# Side Chains at the Interface: A Minibinder Against a Helix-Turn-Helix Protein

The target is a helix-turn-helix domain protein from Planctopirus limnophila, and the binder is an 86-residue minibinder. Every structure and every binding outcome below is computed, not measured.

Target sequence: MKPNELPEVFSRNLKAARQRAGMSQRKLAEITGCSFASVCRWETGRESPNLTTIVKLAEGLQVPPEALLTNFGFEMLQPISA

Starting binder, the first template: LSELFSKEQLIKVLVAYYRLNGEGYLRASSPEERRRARKVIVDHGDDFIEMMEEVIGMPEMDDAEREFLRRLLARFIRVKEEAKAD

In silico complex, binder last:
């Protein structure tokens, strides 16, 4: 995993997890308390949120938080059992 | 937050963050890659440190896990100092 891919790794995994959950960007922002503009920027790959926000996004998407930060995110984007 | 994620998942996300950003800065292959990793470390490194300390302080952490995370934290602090001086 290359360091210059952090925004791309996170942005791809965020978008994939959101789409798999059937959520719009606005819905994800609503349930996590993030702004719609921030979700859009994060999905473009030009910036990354802090780790606390990454964990909140994973909670809202019901995926393991480490899945948003790994290249093998498809398998790890499976919903977490309650 | 910790009620929804296991201790093991919290350790995994901390390790993943360090590998991507900390190791990413140290092993960057181009000036652009280094600048991107540097920005994440400078902008968000304190948040990462705060979460590391919170997880290290959890009573359910065993001694080996706690020591591993303390060493990882010490390494990240050195990386952050290098990135800020860069």
């Amino acid at each position: 995993m290359k360091p210059n891919e952090l925004p791309e790794v996170f942005s791809r995994n965020l978008k994939a997890a959101r789409q798999r959950a059937g959520m719009s960007q606005r819905k994800l922002a609503e349930i996590t308390g993030c702004s719609f503009a921030s979700v859009c920027r994060w999905e473009t790959g030009r910036e990354s949120p802090n780790l606390t926000t990454i964990v909140k996004l994973a909670e809202g998407l019901q995926v393991p938080p480490e899945a948003l930060l790994t290249n093998f995110g498809f398998e790890m984007l499976q919903p977490i059992s309650a | 937050l910790s009620e929804l994620f296991s201790k093991e998942q919290l350790i995994k996300v901390l390790v993943a963050y360090y590998r991507l950003n900390g190791e990413g800065y140290l092993r960057a292959s181009s000036p652009e890659e280094r600048r991107r990793a540097r920005k994440v470390i400078v902008d968000h490194g304190d948040d990462f440190i705060e979460m590391m300390e919170e997880v290290i302080g959890m009573p359910e952490m065993d001694d080996a896990e706690r020591e591993f995370l303390r060493r990882l934290l010490a390494r990240f602090i050195r990386v952050k100092e290098e990135a800020k001086a860069d």

## The opening loop and the faces of two helices

The first variant carries Gln9Lys and Gly24Trp, both in the binder's first helix. It is a far poorer predicted binder, and the template stays as it is. In the template, Gln9 lies against the target's Pro65, while Gly24 has no steady target contact. With both edits, the model finds no placement it can trust. Trp24 replaces the smallest residue with the bulkiest, which may disturb the fit, but the pair cannot be separated.

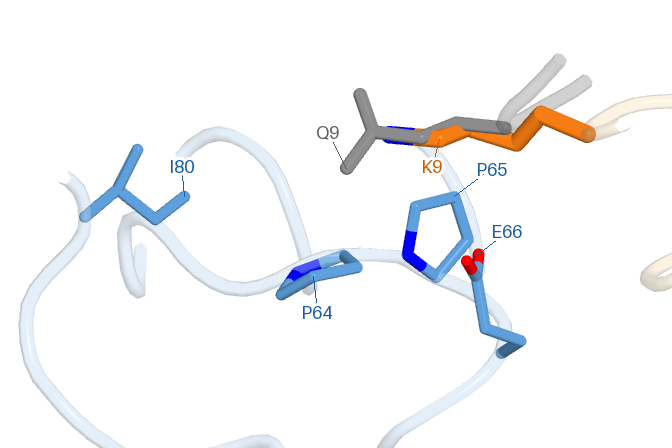
Binder edit Gln9Lys near the target's Pro64, Pro65 and Glu66, with the old side chain gray, the new one orange and target residues blue. Each close-up shows one of several predicted models, with close polar atoms joined by dashes; only those that persist from model to model count as bonds in the text.

The next variant combines Phe5Val, in the opening loop, with Glu33Val, in the second helix. The result is a large predicted loss, so the template is kept. Phe5 touches the target's Val55, Ala58, Glu59 and Pro65, and Glu33 hydrogen-bonds to the target's Asn4. Valine cannot replace that hydrogen bond with its side chain, though the complex is modelled too uncertainly to say which edit matters more.

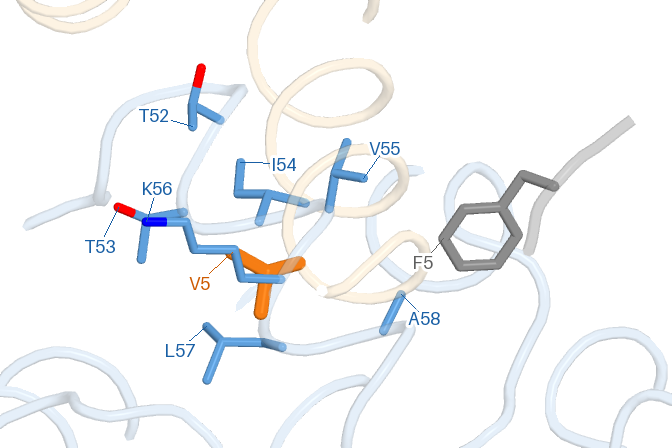
Binder edit Phe5Val, laid onto the template's pose, near the target's Val55 and Ala58.

Tyr25Trp in the first helix is then paired with Met51Tyr in the second. Predicted binding is much weaker, and neither edit is carried forward. Tyr25 has no steady target contact, whereas Met51 rests on the target's Leu51, Thr52 and Val55. Met51's flexible, nonpolar chain may suit that surface better than a rigid ring with a hydroxyl. The variant has no dependable modelled contacts to test this.

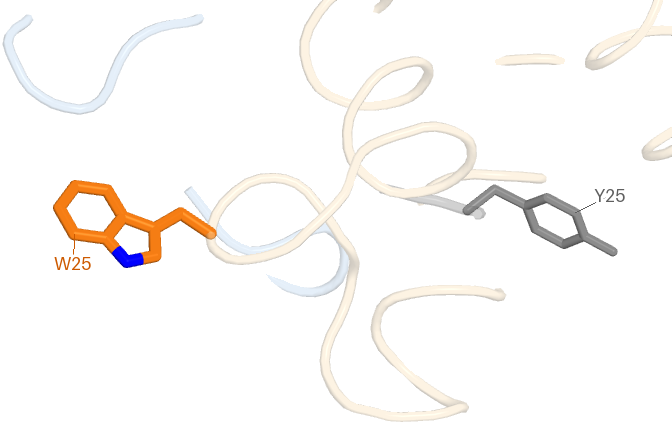
Binder edit Tyr25Trp, laid onto the template's pose, with no target residue close enough to be drawn.

Leu1Trp, at the start of the loop, comes with Val40Leu, in the second helix. The predicted effect is strongly negative; the template does not change. Leu1 sits against the target's Val55 and Val40 against its Leu6. Both replacements remain nonpolar but are larger, so crowding is a possible cause. The model gives no reliable new interface in which to see it.

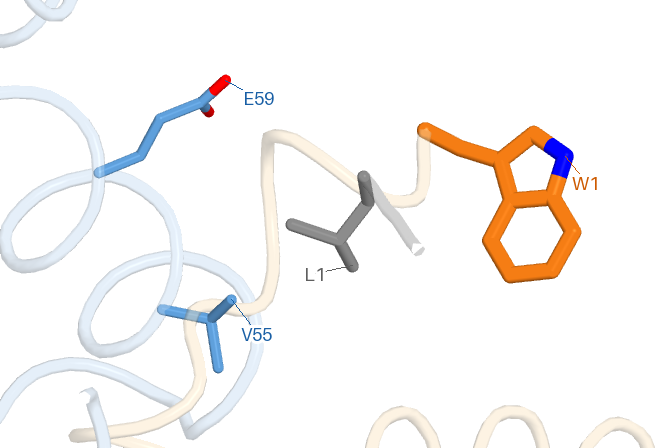
Binder edit Leu1Trp, laid onto the template's pose, near the target's Val55 and Glu59.

Phe5Leu in the loop is tried with Tyr25Gln in the first helix. This variant is a far poorer predicted binder, and the template stands. Leucine keeps position 5 nonpolar but gives up the aromatic ring that reaches Val55, Ala58, Glu59 and Pro65 on the target. Tyr25 again starts without a steady contact. With the new pose unreliable, the contacts do not explain the size of the drop.

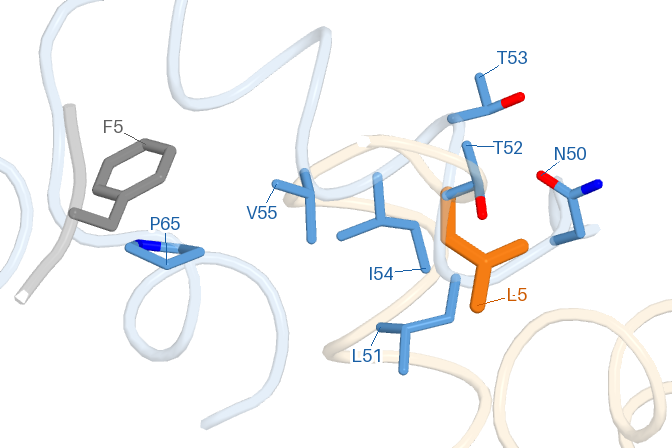
Binder edit Phe5Leu, laid onto the template's pose, near the target's Val55 and Pro65.

## The first helix beside Leu51, Leu69 and Glu66

Leu1Thr, in the loop, joins Tyr17Ile, in the first helix. The modelled interaction gets much weaker, and both edits are dropped. Tyr17 spans the target's Leu51 and Leu69, while Leu1 meets Val55. Isoleucine is nonpolar but lacks tyrosine's ring and hydroxyl, which may leave this site poorly filled. Thr1 could also contribute, and no trustworthy pose separates the two.

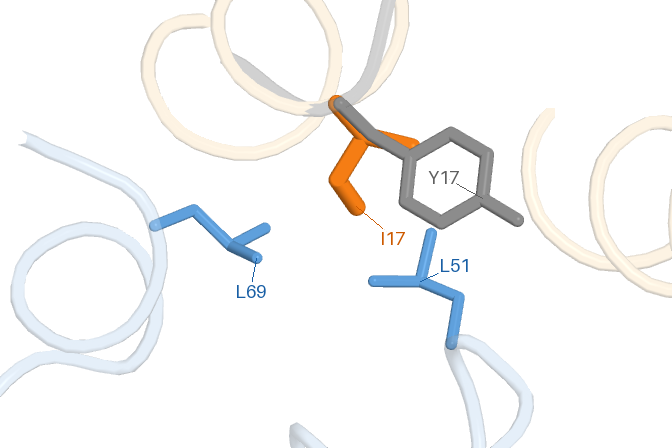
Binder edit Tyr17Ile, laid onto the template's pose, near the target's Leu51 and Leu69.

Val13His and Gly24Trp both fall in the first helix. Together they bring a large predicted loss, leaving the template untouched. Val13 lies against the target's Pro65 and Glu66. Histidine is more polar than valine and may be a poorer match for the nonpolar part of this surface. Trp24 is present too, so the loss cannot be pinned on position 13.

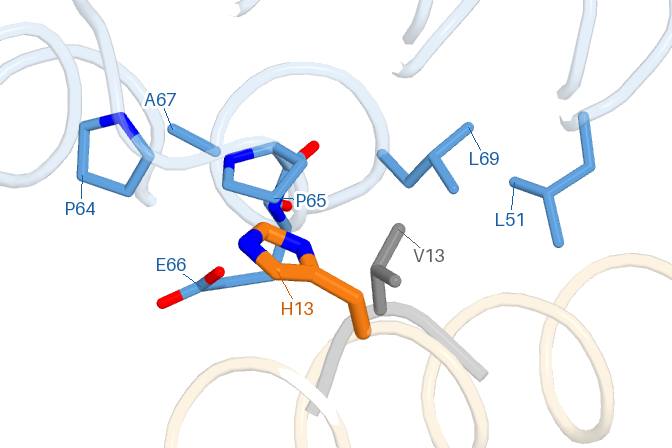
Binder edit Val13His, laid onto the template's pose, near the target's Pro65, Glu66 and Leu69.

## The loop, the helix end and the Leu51 edge

Phe5His in the loop is paired with Gly24Ala in the first helix. Predicted binding is stronger, and this variant becomes the template. His5 keeps contact with the target's Glu59 and Pro65 but loses Val55 and Ala58. Ala24 still touches nothing steadily. Elsewhere, Tyr17 gains Ile54, while Glu33 loses its hydrogen bond to Asn4. Alanine is less flexible than glycine and may steady the helix, but the contacts do not show which edit helps.

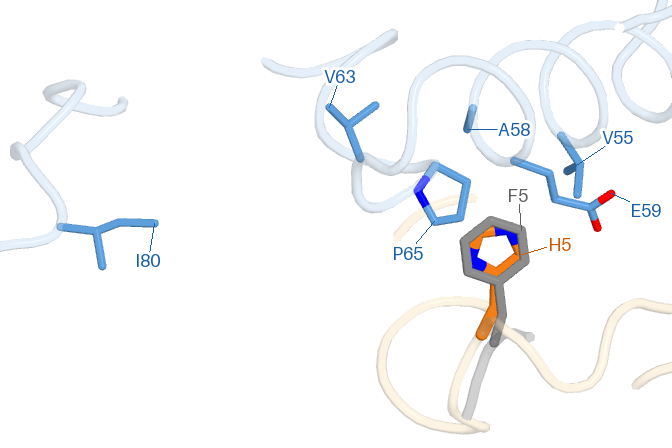
Binder edit Phe5His near the target's Val55, Ala58, Glu59 and Pro65.

His5Phe and Asp47Asn come next, the second lying in helix 2. The variant is a better predicted binder and becomes the template, keeping Ala24. Phe5 again reaches Val55 and Ala58 as well as Glu59 and Pro65. Its nonpolar ring may suit the first two better than histidine does. Asn47 keeps all of Asp47's listed contacts: Asn50, hydrogen bonds to the backbone of Leu51 and Thr52, and another to Thr52's side chain. The contacts therefore show no separate benefit from removing the charge.

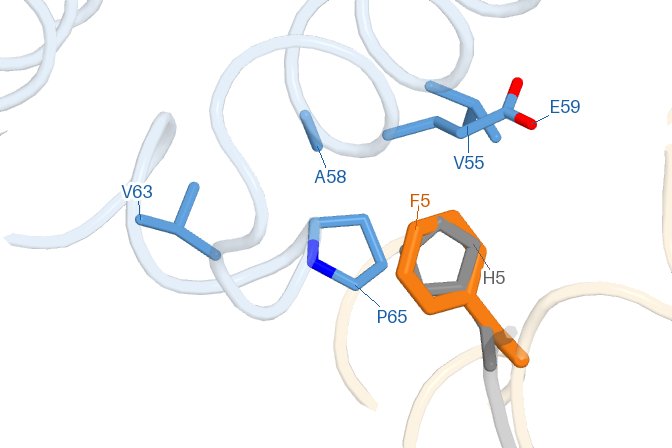
Binder edit His5Phe near the target's Val55, Ala58, Glu59 and Pro65.

Gln9His in the first helix accompanies Phe48Asn in the second. There is a predicted gain, and both edits enter the template. His9 touches the target's Pro64, Pro65 and Glu66 and hydrogen-bonds to Glu66. Asn48 contacts Asn50 and Leu51 and hydrogen-bonds to Leu51's backbone, something phenylalanine's side chain cannot do. That may help, although Asn47 loses its three hydrogen bonds. Phe5, Val13 and Leu14 gain contacts with Val63, Leu69 and Leu51 respectively.

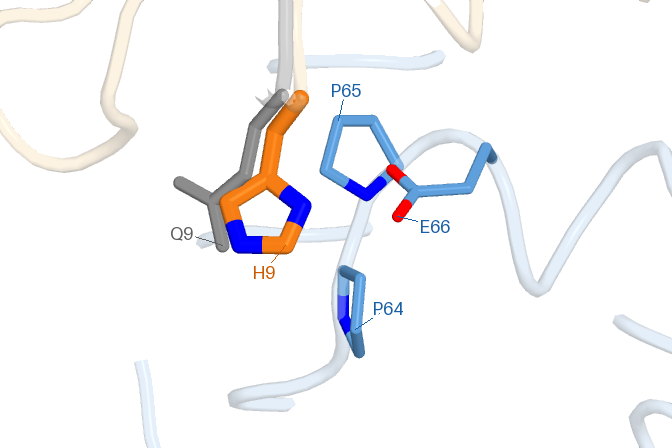
Binder edit Gln9His near the target's Pro64, Pro65 and Glu66.

## The second helix and the Leu6 surface

Glu33Ser and Asn48Pro both change the second helix. The variant is a far poorer predicted binder, so the template remains in place. Glu33 sits near the target's Glu5, a like charge, and serine removes that clash. Pro48, however, has none of Asn48's contacts with Asn50 and Leu51. Arg36 also loses its salt bridge with Glu5, and His44 its hydrogen bond to Ser48's backbone. Proline commonly disrupts helices, which may contribute.

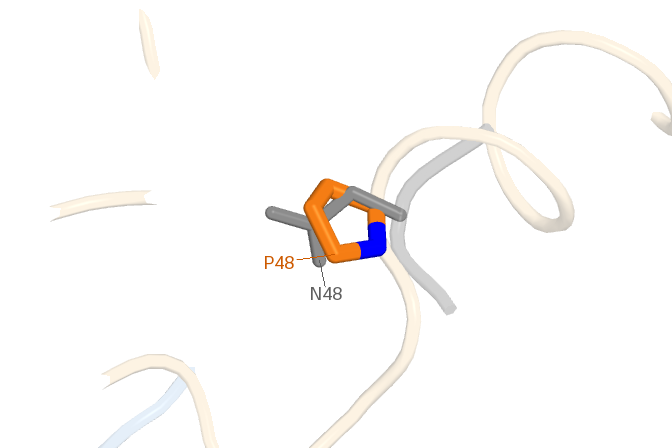
Binder edit Asn48Pro, with the old binder laid onto the new pose and no target residue close enough to be drawn.

Lys12Ala and Leu20Lys are both in the first helix. Predicted binding is much weaker, and the template is retained. Ala12 still touches the target's Glu66. Leu20 had rested on Leu6, Val9 and Leu69; Lys20 keeps only Leu69 and forms a salt bridge with Glu8. The pose shifts, and Tyr17 and Asn21 both lose Leu6. Placing a charge on this nonpolar surface probably costs more than the salt bridge returns, though Lys12Ala may add to the loss.

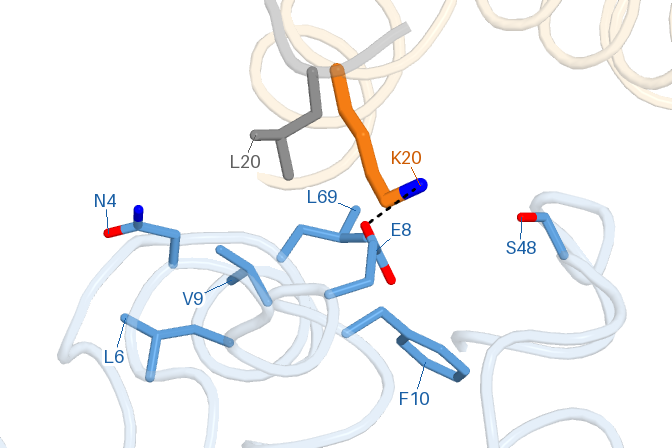
Binder edit Leu20Lys near the target's Leu6, Glu8, Val9 and Leu69.

Asn48Asp and Met51Val alter neighboring parts of the second helix. The modelled interaction gets much weaker, and the edits go no further. Asp48 loses contact with Asn50 and Leu51, including the backbone hydrogen bond, and Val51 no longer reaches Leu51. Asp48 adds a negative charge where a neutral amide had fitted, a possible reason for the loss. Valine is also shorter than methionine, so the blame cannot be divided.

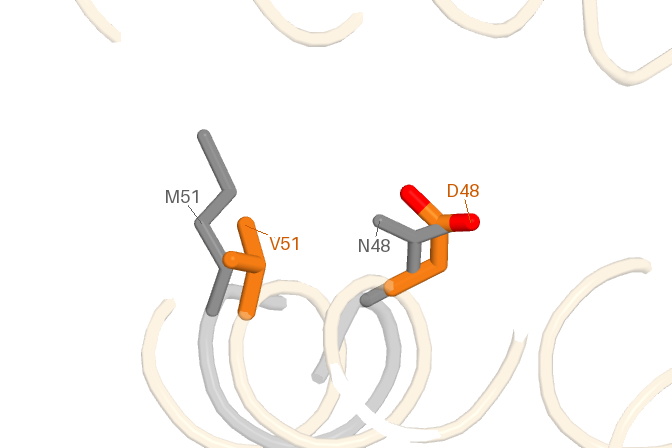
Binder edits Asn48Asp and Met51Val, with the old binder laid onto the new pose and no target residue close enough to be drawn.

## Position 12 and its nonpolar neighbors

Lys12Phe is combined with Leu20Lys, again in the first helix. The predicted effect is strongly negative, and the template holds. Lys12 lies beside the target's acidic Glu66, while Leu20 lies among Leu6, Val9 and Leu69. The pair puts a neutral ring next to the acid and a charge among the nonpolar residues, a likely mismatch. The modelled placement is too uncertain to assign shares.

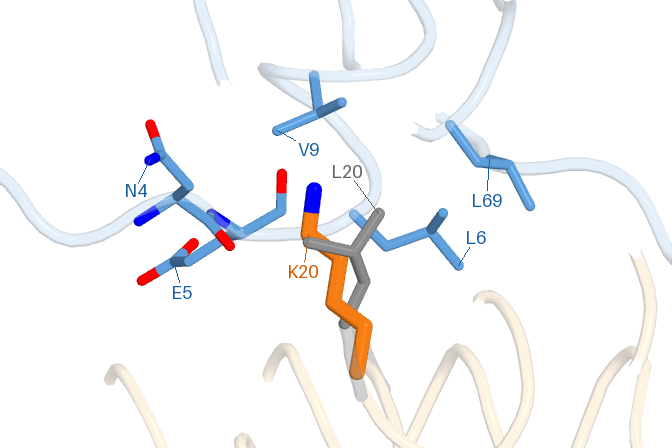
Binder edit Leu20Lys, laid onto the template's pose, near the target's Leu6, Val9 and Leu69.

Phe5Met in the loop is joined by Lys12Phe in the first helix. This is a large predicted loss, and the template is not replaced. Met5 keeps Ala58, Glu59 and Pro65 but loses Val55 and Val63. Phe12 still touches Glu66 and adds Leu77. Leu4 trades Glu59 for Gln62, Val63 and Pro64, and Ser2 loses its hydrogen bond to Glu59. Losing the positive charge beside Glu66 may matter, but Phe5Met is not excluded.

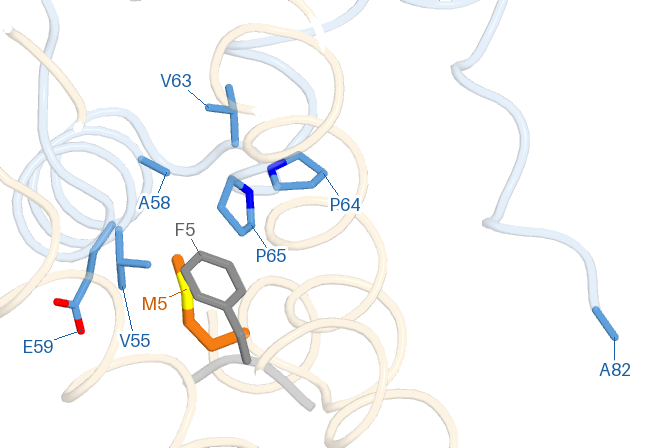
Binder edit Phe5Met near the target's Val55, Ala58, Glu59 and Val63.

Val13Ile and Leu14Ile sit side by side in the first helix. Predicted binding is about level, so the template is kept. Ile13 retains Leu51, Pro65 and Leu69, exchanging Glu66 for Ile54. Ile14 still meets Leu51. All these side chains are nonpolar and similar in size, which plausibly explains the small effect. Tyr17 gains Asn50 and Arg36 gains Met1, without a clear overall benefit.

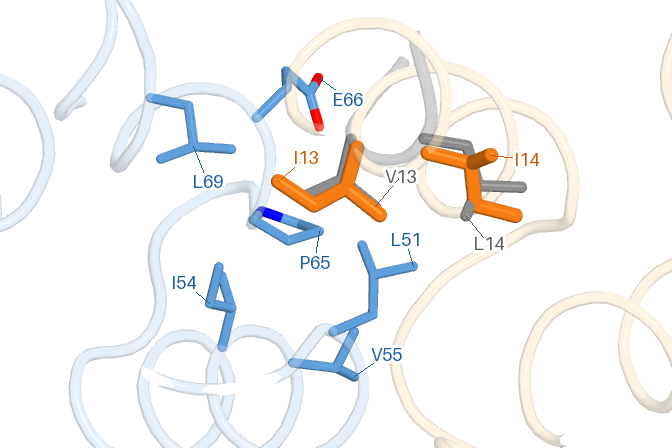
Binder edits Val13Ile and Leu14Ile near the target's Leu51, Ile54, Pro65 and Leu69.

## Glu59, Glu5 and the edges of the interface

Ser2Lys and Phe5Ala both change the opening loop. The predicted outcome is essentially unchanged, and the template stays. Lys2 loses Ser2's hydrogen bond and contact with the target's Glu59, while Ala5 keeps only Pro65. In exchange, Leu1 gains Val55, and Leu4 gains Val55 and Lys56. These neighboring leucines may make up for the lost contacts, so this result weakens any claim that a large ring at position 5 is essential.

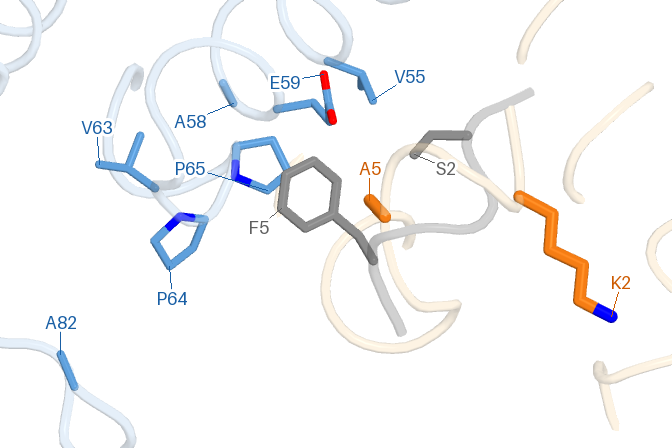
Binder edits Phe5Ala and Ser2Lys near the target's Val55, Ala58, Glu59 and Pro65.

Lys12Arg in the first helix is paired with Arg36Ile in the second. The variant is predicted to bind about as well as the template, which remains unchanged. Arg12 keeps contact with Glu66 and adds a salt bridge. Ile36 gives up Arg36's salt bridge with Glu5 but touches Glu5 and Pro7. The charge gained at one site may offset the charge lost at the other. Leu10 gains Val55, Val40 gains Pro7 and Val13 loses Leu69.

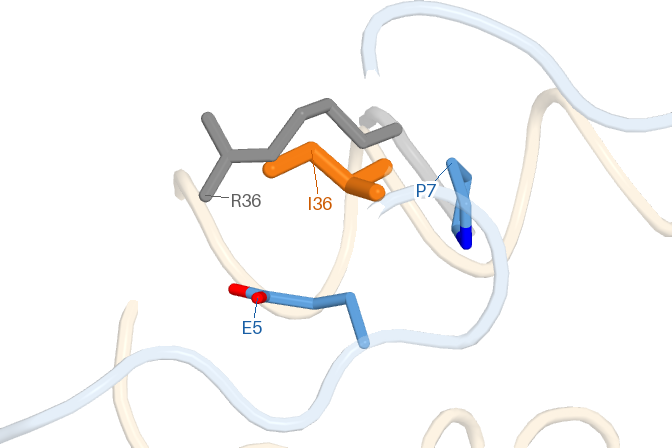
Binder edit Arg36Ile near the target's Glu5 and Pro7.

## The center of the first helix

Tyr17Leu and Leu20Lys are the edits here. The result is a far poorer predicted binder, and the template stays. Tyr17 contacts the target's Leu6, Leu51, Ile54 and Leu69, and its side chain hydrogen-bonds to Pro49's backbone. Leucine's side chain cannot make that bond, while Lys20 puts a charge near Leu6, Val9 and Leu69. Either change could weaken the fit, and no reliable pose tells them apart.

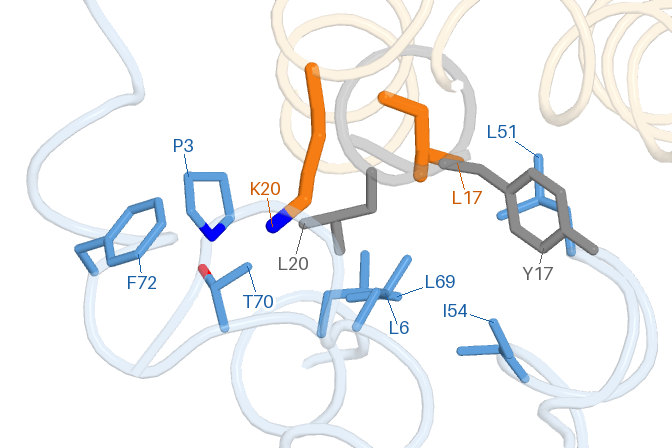
Binder edits Tyr17Leu and Leu20Lys near the target's Leu6, Leu51, Ile54 and Leu69.

The best design overall is the template formed by Gln9His and Phe48Asn, which also carries Gly24Ala and Asp47Asn. It is a far better predicted binder than the starting design.

Final binder: LSELFSKEHLIKVLVAYYRLNGEAYLRASSPEERRRARKVIVDHGDNNIEMMEEVIGMPEMDDAEREFLRRLLARFIRVKEEAKAD

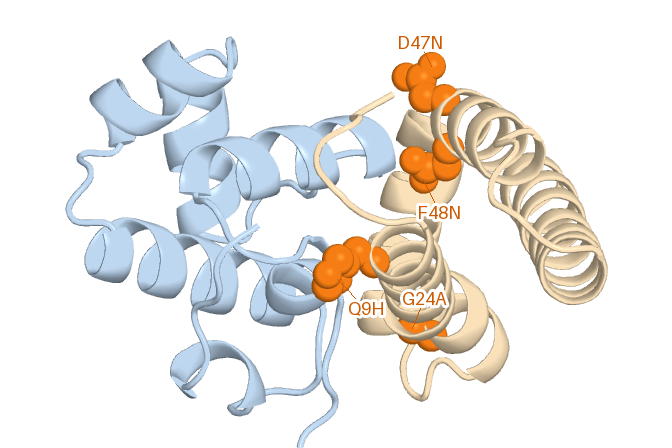
The whole final complex, with the target pale blue, the binder pale orange and side chains that differ from the start shown as orange spheres.

## What this target wants from a binder

The predictions favor a nonpolar first helix against the target's Leu6, Val9, Leu51 and Leu69. Leucine at position 20 is the clearest case: lysine there accompanies a large loss with three different partners. Tyr17 also looks valuable, since isoleucine and leucine both appear in much weaker variants, though never alone. Position 13 seems to accept valine or isoleucine; histidine is doubtful.

Near the acidic Glu66, the predictions favor a positive side chain at position 12 and accept histidine at position 9. Lysine at position 9 was tried only alongside Trp24, so it remains unresolved. At position 24, alanine is compatible with a gain, while tryptophan appears in two large losses. A small residue is the safer choice.

In the second helix, asparagine at position 48 is favored beside Asn50 and Leu51; proline and aspartate are best avoided. Methionine at position 51 is also favored over tyrosine or valine, with the caution that other edits came along each time. Arg36's salt bridge with Glu5 may be replaceable when position 12 is arginine.

The opening loop is less clear. Phe5 makes broad contacts near Val55 and Glu59, yet alanine holds level alongside Ser2Lys, while valine, leucine and methionine appear in losing pairs. The predictions favor keeping Phe5, without showing that it is indispensable.